Fitting an antibody Fv to a DM13 domain-containing protein

This site on the DM13 domain-containing protein posed a problem of mixed chemistry. Its strands and loops set methionine, tyrosine and leucine among amides and charges of both signs, so a binder had to cover hydrophobic patches while satisfying their polar neighbours. All structures and binding effects described here were computed, not measured.

Target: MKTMITFMLASLLLVSCIRENTATEDLMEMAPENAALKFSGNFMQGPYGNNVNGRAEIYEKNGTYTLAFNDGFTISNGPDLYVYVSKEQQPSQFVSLGKLKSVNGGQIYTFTSSVNFDEYKYAVVHCQQYNHLFSYALLEKL

Starting Fv: VH: EVQLQESGAELMKPGASVKISCKATGYTISDSEIEWIKQRPGHSLEWIGEIIAGFGSAYYNEKVKGKVTFTADASSNTAYMQLSSLTSEDSAVYYCARRHNGDYYWGQGTTLTVSS VL: DIELTQSPATLSVTPGDSVSLSCRASQSVSIYLHWYQQKSHESPRLLIKYATTLQSGIPSRFSGSGSGTDFTLSINSVETEDFGVYFCQQHYSNPHTFGGGTKLDIK

In silico complex, binder last:
């Protein structure tokens, strides 16, 4: 009797933990020291994002690029959020940099691809599952 | 060379609405940031907000929320700012400004006068 | 909102003097601080972008320094065409706030 009740409670807790929302801790990641800042822009609200703030920066060091969100980065939560460098605001041609690490705080995404930043002008936060644009930043050359 | 030409001076009654235009030449406003700035006589500059054309996303200073609407029309290469429910506190010079390749370009300003 | 405090409010100098104008931010704005000159009845003119970079076409007597919260615009050997009002603006975070200005007057 007690063992069956304990098993049912554990099962309910596991179901509760399967939610696919992005992490919320305030991250403090920083761009590599002595990397050259090349591009920058503020995040703007997309159709499916709310509470948008922060700045995207592109750094370069020895052929390695880093997309950095500053410590003021915020966005509303959602499922399946990804980070891209994209030709368009609504992404159709893009380089995926992986899942968004958190909806809050400074975070970095490193890549070695040679991206033509005259064409790939946007940092994008996108829900891949539903093709929903949450936020974008126009990457302007410094 | 990039140039921003704003619409001409406006004399308006309280409670009316006005739409100020900012036409770009020498460059396309698509995928560019357009900012709007207010300056009352003898006062400092006040940032109203910005729009990135194309998708049309805008950010408004909280102080002007509900007063101001930004739009952009890529076919005419023109950005717009509409002010509604005008009061005498809306009397000012309004500038549009644009960043391009690290440079900043300003329109000539539009003088708005709101009086009874 | 990030507040920018400019000092002094007014600075009276003789042509040929060298001057420094201060802009202090209420929190770090990194390098995203720009300086403008505005003459009477004119739109602002960009002088310095990103704290230290001289805008194309601006005389080399203008220079900018600083990062984070403390920024300085320097004018080496002021000329008569330099009189007017100087503003700083941060572009680090929205809203992009301006300072209150420093008026540079002829003595």
């Amino acid at each position: 009797m007690k063992t069956m009740i304990t098993f049912m409670l554990a099962s309910l807790l596991l179901v509760s933990c399967i939610r696919e929302n992005t992490a919320t801790e305030d991250l403090m990641e920083m761009a590599p020291e002595n990397a050259a800042l090349k591009f920058s822009g503020n995040f703007m609200q997309g159709p499916y994002g709310n509470n948008v703030n922060g700045r995207a920066e592109i750094y370069e060091k020895n052929g390695t690029y880093t997309l950095a969100f500053n410590d003021g980065f915020t966005i509303s939560n959602g499922p399946d959020l990804y980070v891209y460098v994209s030709k368009e605001q609504q992404p159709s041609q893009f380089v995926s940099l992986g899942k968004l690490k958190s909806v809050n705080g400074g975070q970095i995404y490193t890549f070695t691809s040679s991206v033509n930043f005259d064409e790939y002008k946007y940092a994008v936060v996108h829900c891949q599952q539903y093709n929903h644009l949450f936020s974008y930043a126009l990457l302007e050359k410094l | 060379e990039v140039q921003l030409q704003e619409s001409g001076a406006e004399l308006m009654k309280p409670g009316a609405s006005v739409k100020i235009s900012c036409k770009a030449t020498g460059y396309t406003i698509s995928d560019s940031e357009i900012e709007w700035i207010k300056q009352r006589p003898g006062h400092s500059l006040e940032w109203i907000g910005e729009i990135i054309a194309g998708f049309g996303s805008a950010y408004y200073n909280e102080k002007v929320k509900g007063k101001v609407t930004f739009t952009a029309d890529a076919s005419s290469n023109t950005a717009y700012m509409q002010l509604s429910s005008l009061t005498s506190e809306d009397s000012a010079v309004y500038y549009c400004a644009r960043r391009h390749n690290g440079d900043y370009y300003w329109g000539q300003g539009t003088t708005l006068t709101v009086s009874s | 909102d990030i507040e920018l405090t400019q000092s002094p409010a007014t600075l009276s100098v003789t042509p040929g003097d060298s001057v420094s104008l201060s802009c202090r931010a209420s929190q770090s704005v990194s390098i995203y601080l720009h300086w403008y000159q505005q003459k009477s009845h004119e739109s602002p003119r960009l002088l310095i972008k990103y704290a230290t970079t001289l805008q194309s076409g601006i005389p080399s007597r203008f220079s900018g320094s600083g990062s984070g919260t403390d920024f300085t615009l320097s004018i080496n050997s002021v000329e008569t065409e330099d009189f007017g009002v100087y503003f700083c603006q941060q572009h680090y975070s929205n809203p992009h706030t301006f300072g209150g200005g420093t008026k540079l007057d002829i003595k």

The prefixes H: and L: mark the binder's heavy and light chains, and unprefixed residues belong to the target. Numbering is sequential along each chain. Each variant was made from the best design so far, the incumbent, and compared with it.

1. L:H91→D replaced a CDR-L3 histidine whose backbone hydrogen-bonded to R55. The result was a gain in predicted affinity, and the variant became the incumbent. Aspartate kept the backbone bond and added a salt bridge to R55. Several hydrogen bonds elsewhere came or went, but pairing a carboxylate with the arginine was the likeliest source of the benefit.

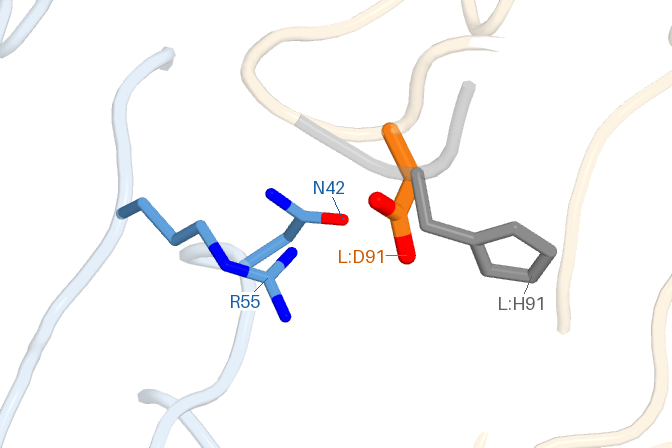
L:H91→D beside N42 and R55, with the old side chain gray, the new one orange and target residues blue. These views use one predicted model apiece and draw its polar contacts as dashes; the text goes by what most predictions agree on, which may be fewer bonds.

2. H:D31→N neutralized a CDR-H1 aspartate that had no steady target contact in the incumbent. The model suggested that this left affinity lower than before, so aspartate stayed. Asparagine only grazed Q89 and Y136, while H:E33 gained a hydrogen bond to Y136 and L:N94 settled against N53. These contacts did not explain the loss.

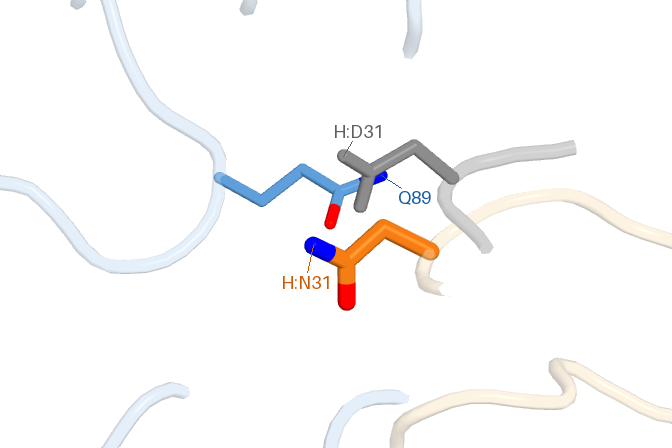
H:D31→N near Q89, with the earlier binder overlaid on the new pose.

3. L:Y50→L exchanged the CDR-L2 tyrosine resting against L142 for an aliphatic residue. The modelled interface was plausibly far less stable, and the mutation was dropped. No reliable pose emerged, so the new contacts could not be read. Perhaps leucine lacked the reach and flat face with which the ring had covered L142.

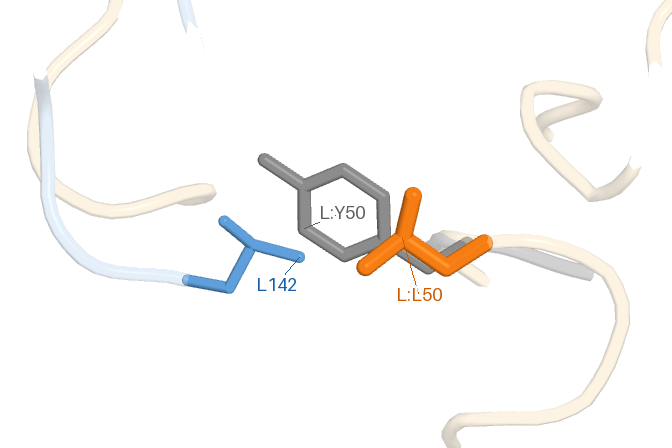
L:Y50→L near L142, with the variant overlaid on the earlier pose.

4. L:Y32→I replaced a CDR-L1 tyrosine that lay against S40, R55 and E57 and hydrogen-bonded to S40 and E57. Predicted affinity showed a large loss, and the incumbent stood. The variant could not be placed on the target with confidence. Isoleucine, having neither a hydroxyl nor a ring, probably gave up the hydrogen bonds and the broad packing together.

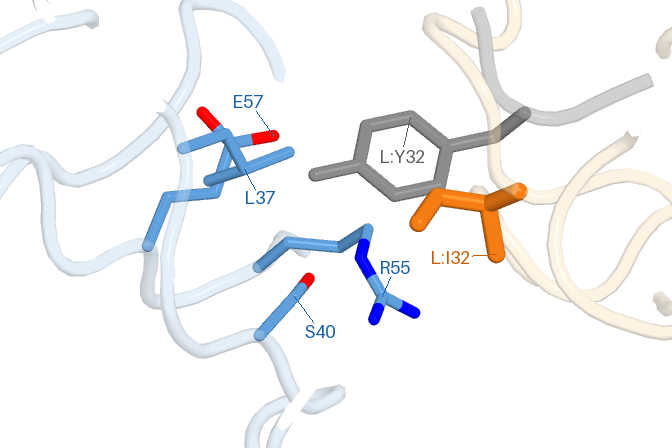
L:Y32→I with L37, S40, R55 and E57.

5. L:D91→W put a bulky aromatic in place of the aspartate that held R55 through a salt bridge and a backbone hydrogen bond. The model put affinity lower than before, and aspartate was retained. Tryptophan kept the backbone bond and leaned on R55, but the salt bridge vanished, as did hydrogen bonds from L:Y92 and L:N94. CDR-H2 gained contacts with Q89 and Q90, apparently too little to compensate. R55 seemed to prefer a countercharge here to extra surface.

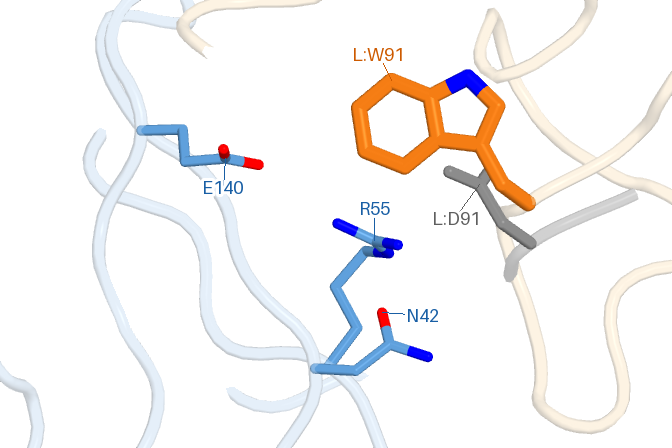
L:D91→W with N42, R55 and E140.

6. L:Y32→E introduced an acid in place of the tyrosine spanning S40, R55 and E57. The computed interface was plausibly much less stable, so tyrosine remained. There was no trustworthy pose to inspect. Glutamate might have paired with R55, but it also risked repelling E57. Since isoleucine had failed too, the simplest inference was that this position needed tyrosine's combination of ring and hydroxyl.

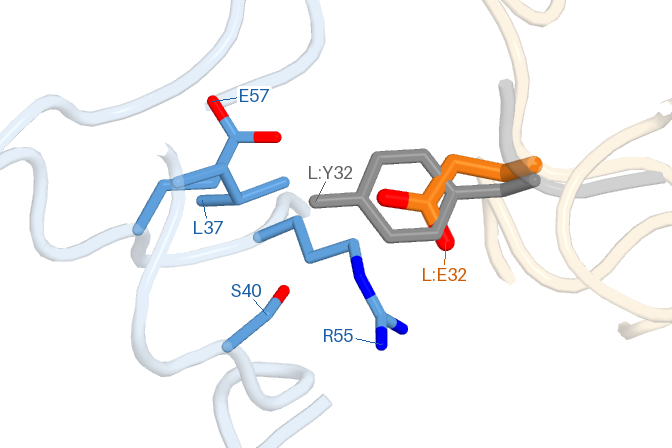
L:Y32→E overlaid on the earlier pose, with L37, S40, R55 and E57.

7. H:H100→R changed a CDR-H3 histidine that only brushed E140. Predicted affinity rose, and the mutation joined L:H91→D in the incumbent. Arginine also made only marginal contact with E140, while H:S57 gained packing against Q45. Longer-range attraction to the glutamate may have helped, but no salt bridge appeared, and the contacts left the gain largely unexplained.

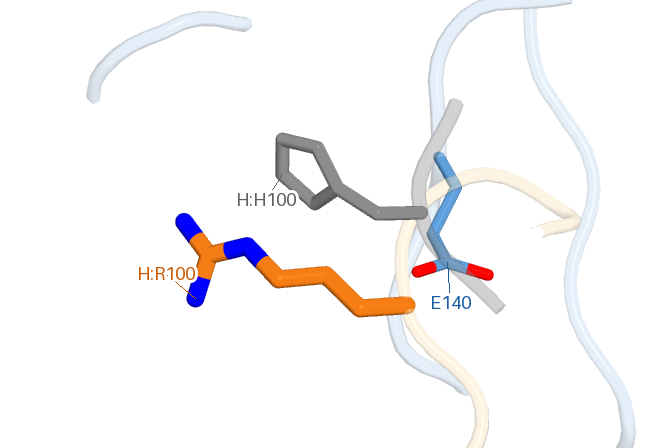
H:H100→R beside E140.

8. H:E33→K reversed the charge of a CDR-H1 glutamate that rested on M44. The model suggested that affinity stayed about where it was, and the incumbent was kept. Lysine lightly touched L138 and E140 in a shifted pose. CDR-H2 gained hydrogen bonds to Q89 and Y136, while H:N101 lost its backbone bond to E140 and H:S57 its packing on Q45. These changes may have cancelled out.

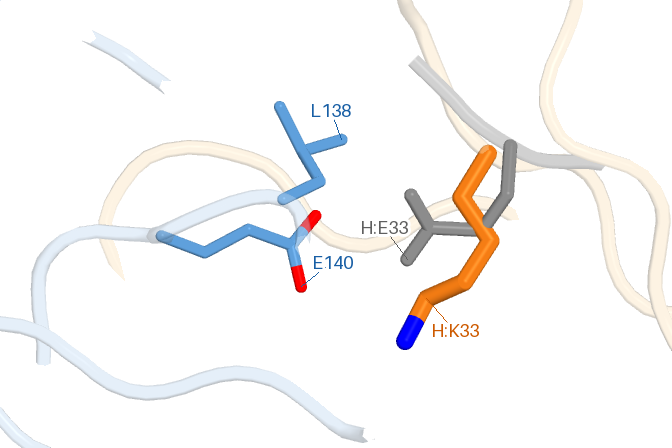
H:E33→K near L138 and E140, with the earlier binder overlaid on the new pose.

9. H:S57→D replaced a CDR-H2 serine that sat against Q45 and hydrogen-bonded to its backbone. The predicted interface was plausibly far less stable, and serine stayed. Aspartate packed against and hydrogen-bonded to Y136 instead, and H:E33 came away from M44. A serine hydroxyl can donate a hydrogen bond to a backbone carbonyl and a carboxylate cannot, which may explain the lost Q45 bond. Partly burying a charge probably added to the cost.

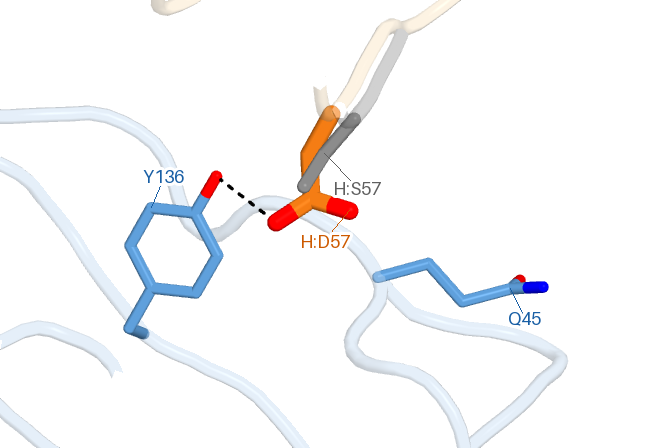
H:S57→D with Q45 and Y136, the earlier binder overlaid on the new pose.

10. H:N101→R altered a CDR-H3 asparagine that hydrogen-bonded to E140 through its backbone. This brought a large loss of predicted affinity, and the variant was discarded. The backbone bond survived, and only the packing of H:S57 against Q45 disappeared, which hardly accounted for so steep a fall. Repulsion from nearby K121 and K141 was one possible cause.

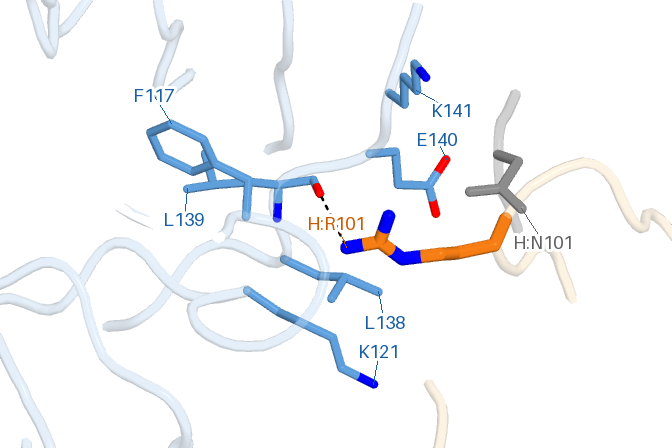
H:N101→R among F117, K121, L138, L139, E140 and K141.

11. H:N101→Y placed an aromatic at the same position, where asparagine's backbone bonded to E140. In the model, affinity remained roughly unchanged, so the incumbent held. Tyrosine preserved the bond and added packing against E140, with no evident benefit. Tolerance of this large neutral residue suggested that arginine's trouble had been charge more than size.

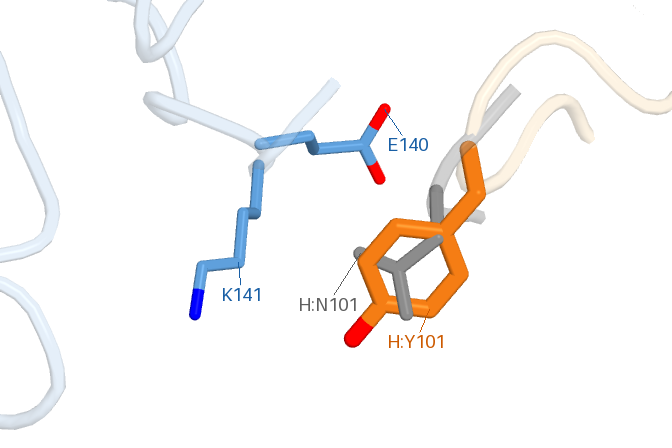
H:N101→Y beside E140 and K141.

12. H:E50→S shortened a CDR-H2 glutamate that pressed against M44. The modelled interface was plausibly more stable, and this variant became the incumbent. Serine scarcely reached M44, but H:D31 gained a salt bridge to K121, and the backbones of H:A53 and H:F55 bonded to Q89. Some packing on M44, Q45 and Y136 was lost elsewhere. Removing a carboxylate from beside methionine probably reduced the cost of shedding water and let the heavy chain resettle.

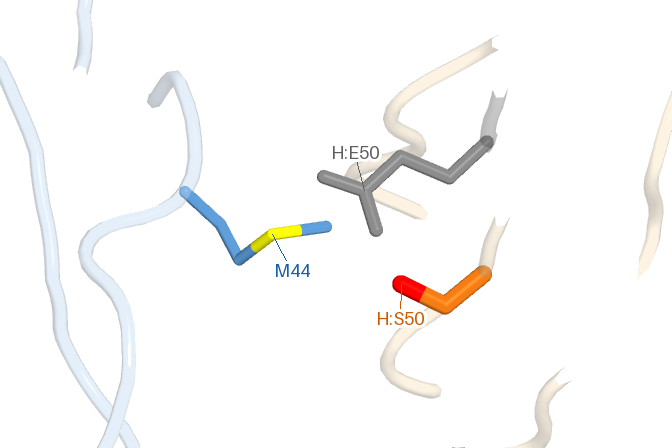
H:E50→S beside M44.

13. H:E33→K was tried again in the new background, where the glutamate merely grazed L138. The model suggested lower affinity than before, and glutamate was kept. Lysine hydrogen-bonded to N42, but H:N101 lost its backbone bond to E140 and its packing on K141. Both lysine variants had thus disturbed CDR-H3. This time the CDR-H2 bonds to Q89 and Y136 already existed, perhaps leaving nothing to offset the damage.

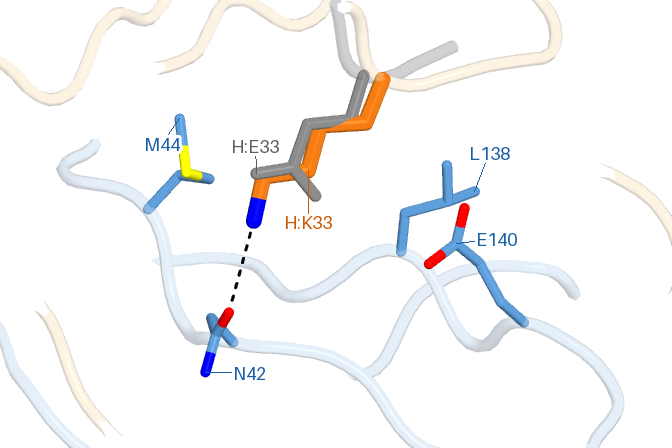
H:E33→K with N42, M44, L138 and E140.

14. H:S57→N enlarged the serine that by now hydrogen-bonded to both the Q45 backbone and Y136, and also lay against Y136. Predicted affinity fell, and the incumbent was unchanged. Asparagine kept the Q45 bond but lost both Y136 contacts, and L:Y92 lost a hydrogen bond to N70. Aspartate and asparagine had each held only one partner, suggesting that a small hydroxyl fitted best between the two.

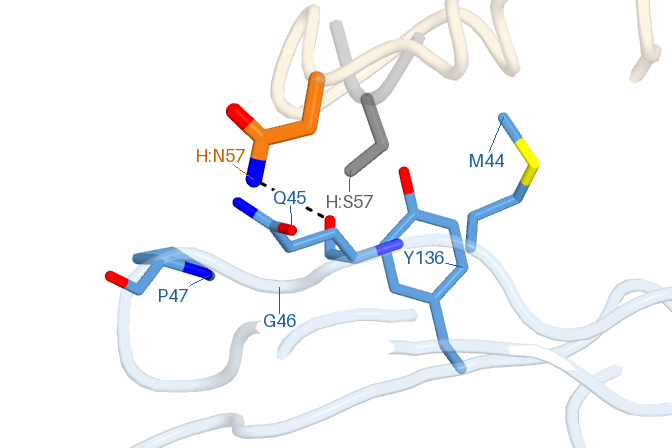
H:S57→N with M44, Q45, G46, P47 and Y136.

The best design overall was variant 12, carrying L:H91→D/H:H100→R/H:E50→S, and it was predicted to bind far better than the starting Fv.

Final Fv: VH: EVQLQESGAELMKPGASVKISCKATGYTISDSEIEWIKQRPGHSLEWIGSIIAGFGSAYYNEKVKGKVTFTADASSNTAYMQLSSLTSEDSAVYYCARRRNGDYYWGQGTTLTVSS VL: DIELTQSPATLSVTPGDSVSLSCRASQSVSIYLHWYQQKSHESPRLLIKYATTLQSGIPSRFSGSGSGTDFTLSINSVETEDFGVYFCQQDYSNPHTFGGGTKLDIK

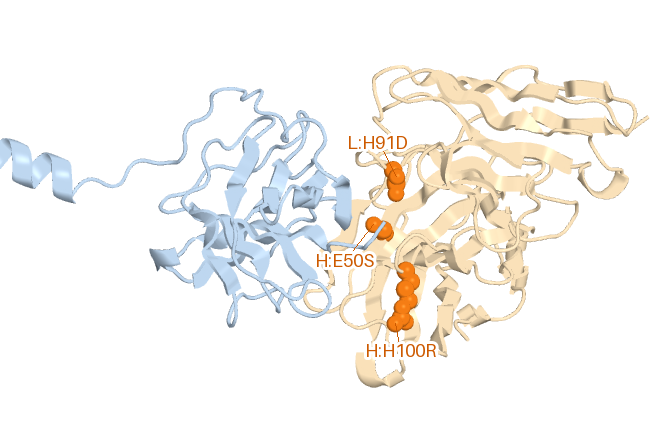
The final complex, with the target pale blue, the binder pale orange and the side chains that differ from the start as orange spheres.

On the light chain, the predictions favored an acid at L:91 to pair with R55, a tyrosine at L:32 across S40, R55 and E57, and another tyrosine at L:50 against L142. On the heavy chain, they favored a small neutral residue at H:50 beside M44, serine at H:57 between Q45 and Y136, arginine at H:100 near E140, and aspartate at H:31, which ended up paired with K121.

Positions that were never varied also carried the modelled interface. H:I52, H:F55 and H:Y59 covered M44, P47, L133 and Y136, while L:Y92, L:N94 and L:H96 hydrogen-bonded to the polar patch of N42, N53, N70 and D71. The backbone of H:G102 paired with that of K141.

The predictions argued against trading away the tyrosines at L:32 and L:50, swapping the L:91 salt bridge for bulk, enlarging H:57, or adding positive charge at H:33 or H:101. Charge needed precise placement on this surface: arginine was favored at H:100 and strongly disfavored one residue along.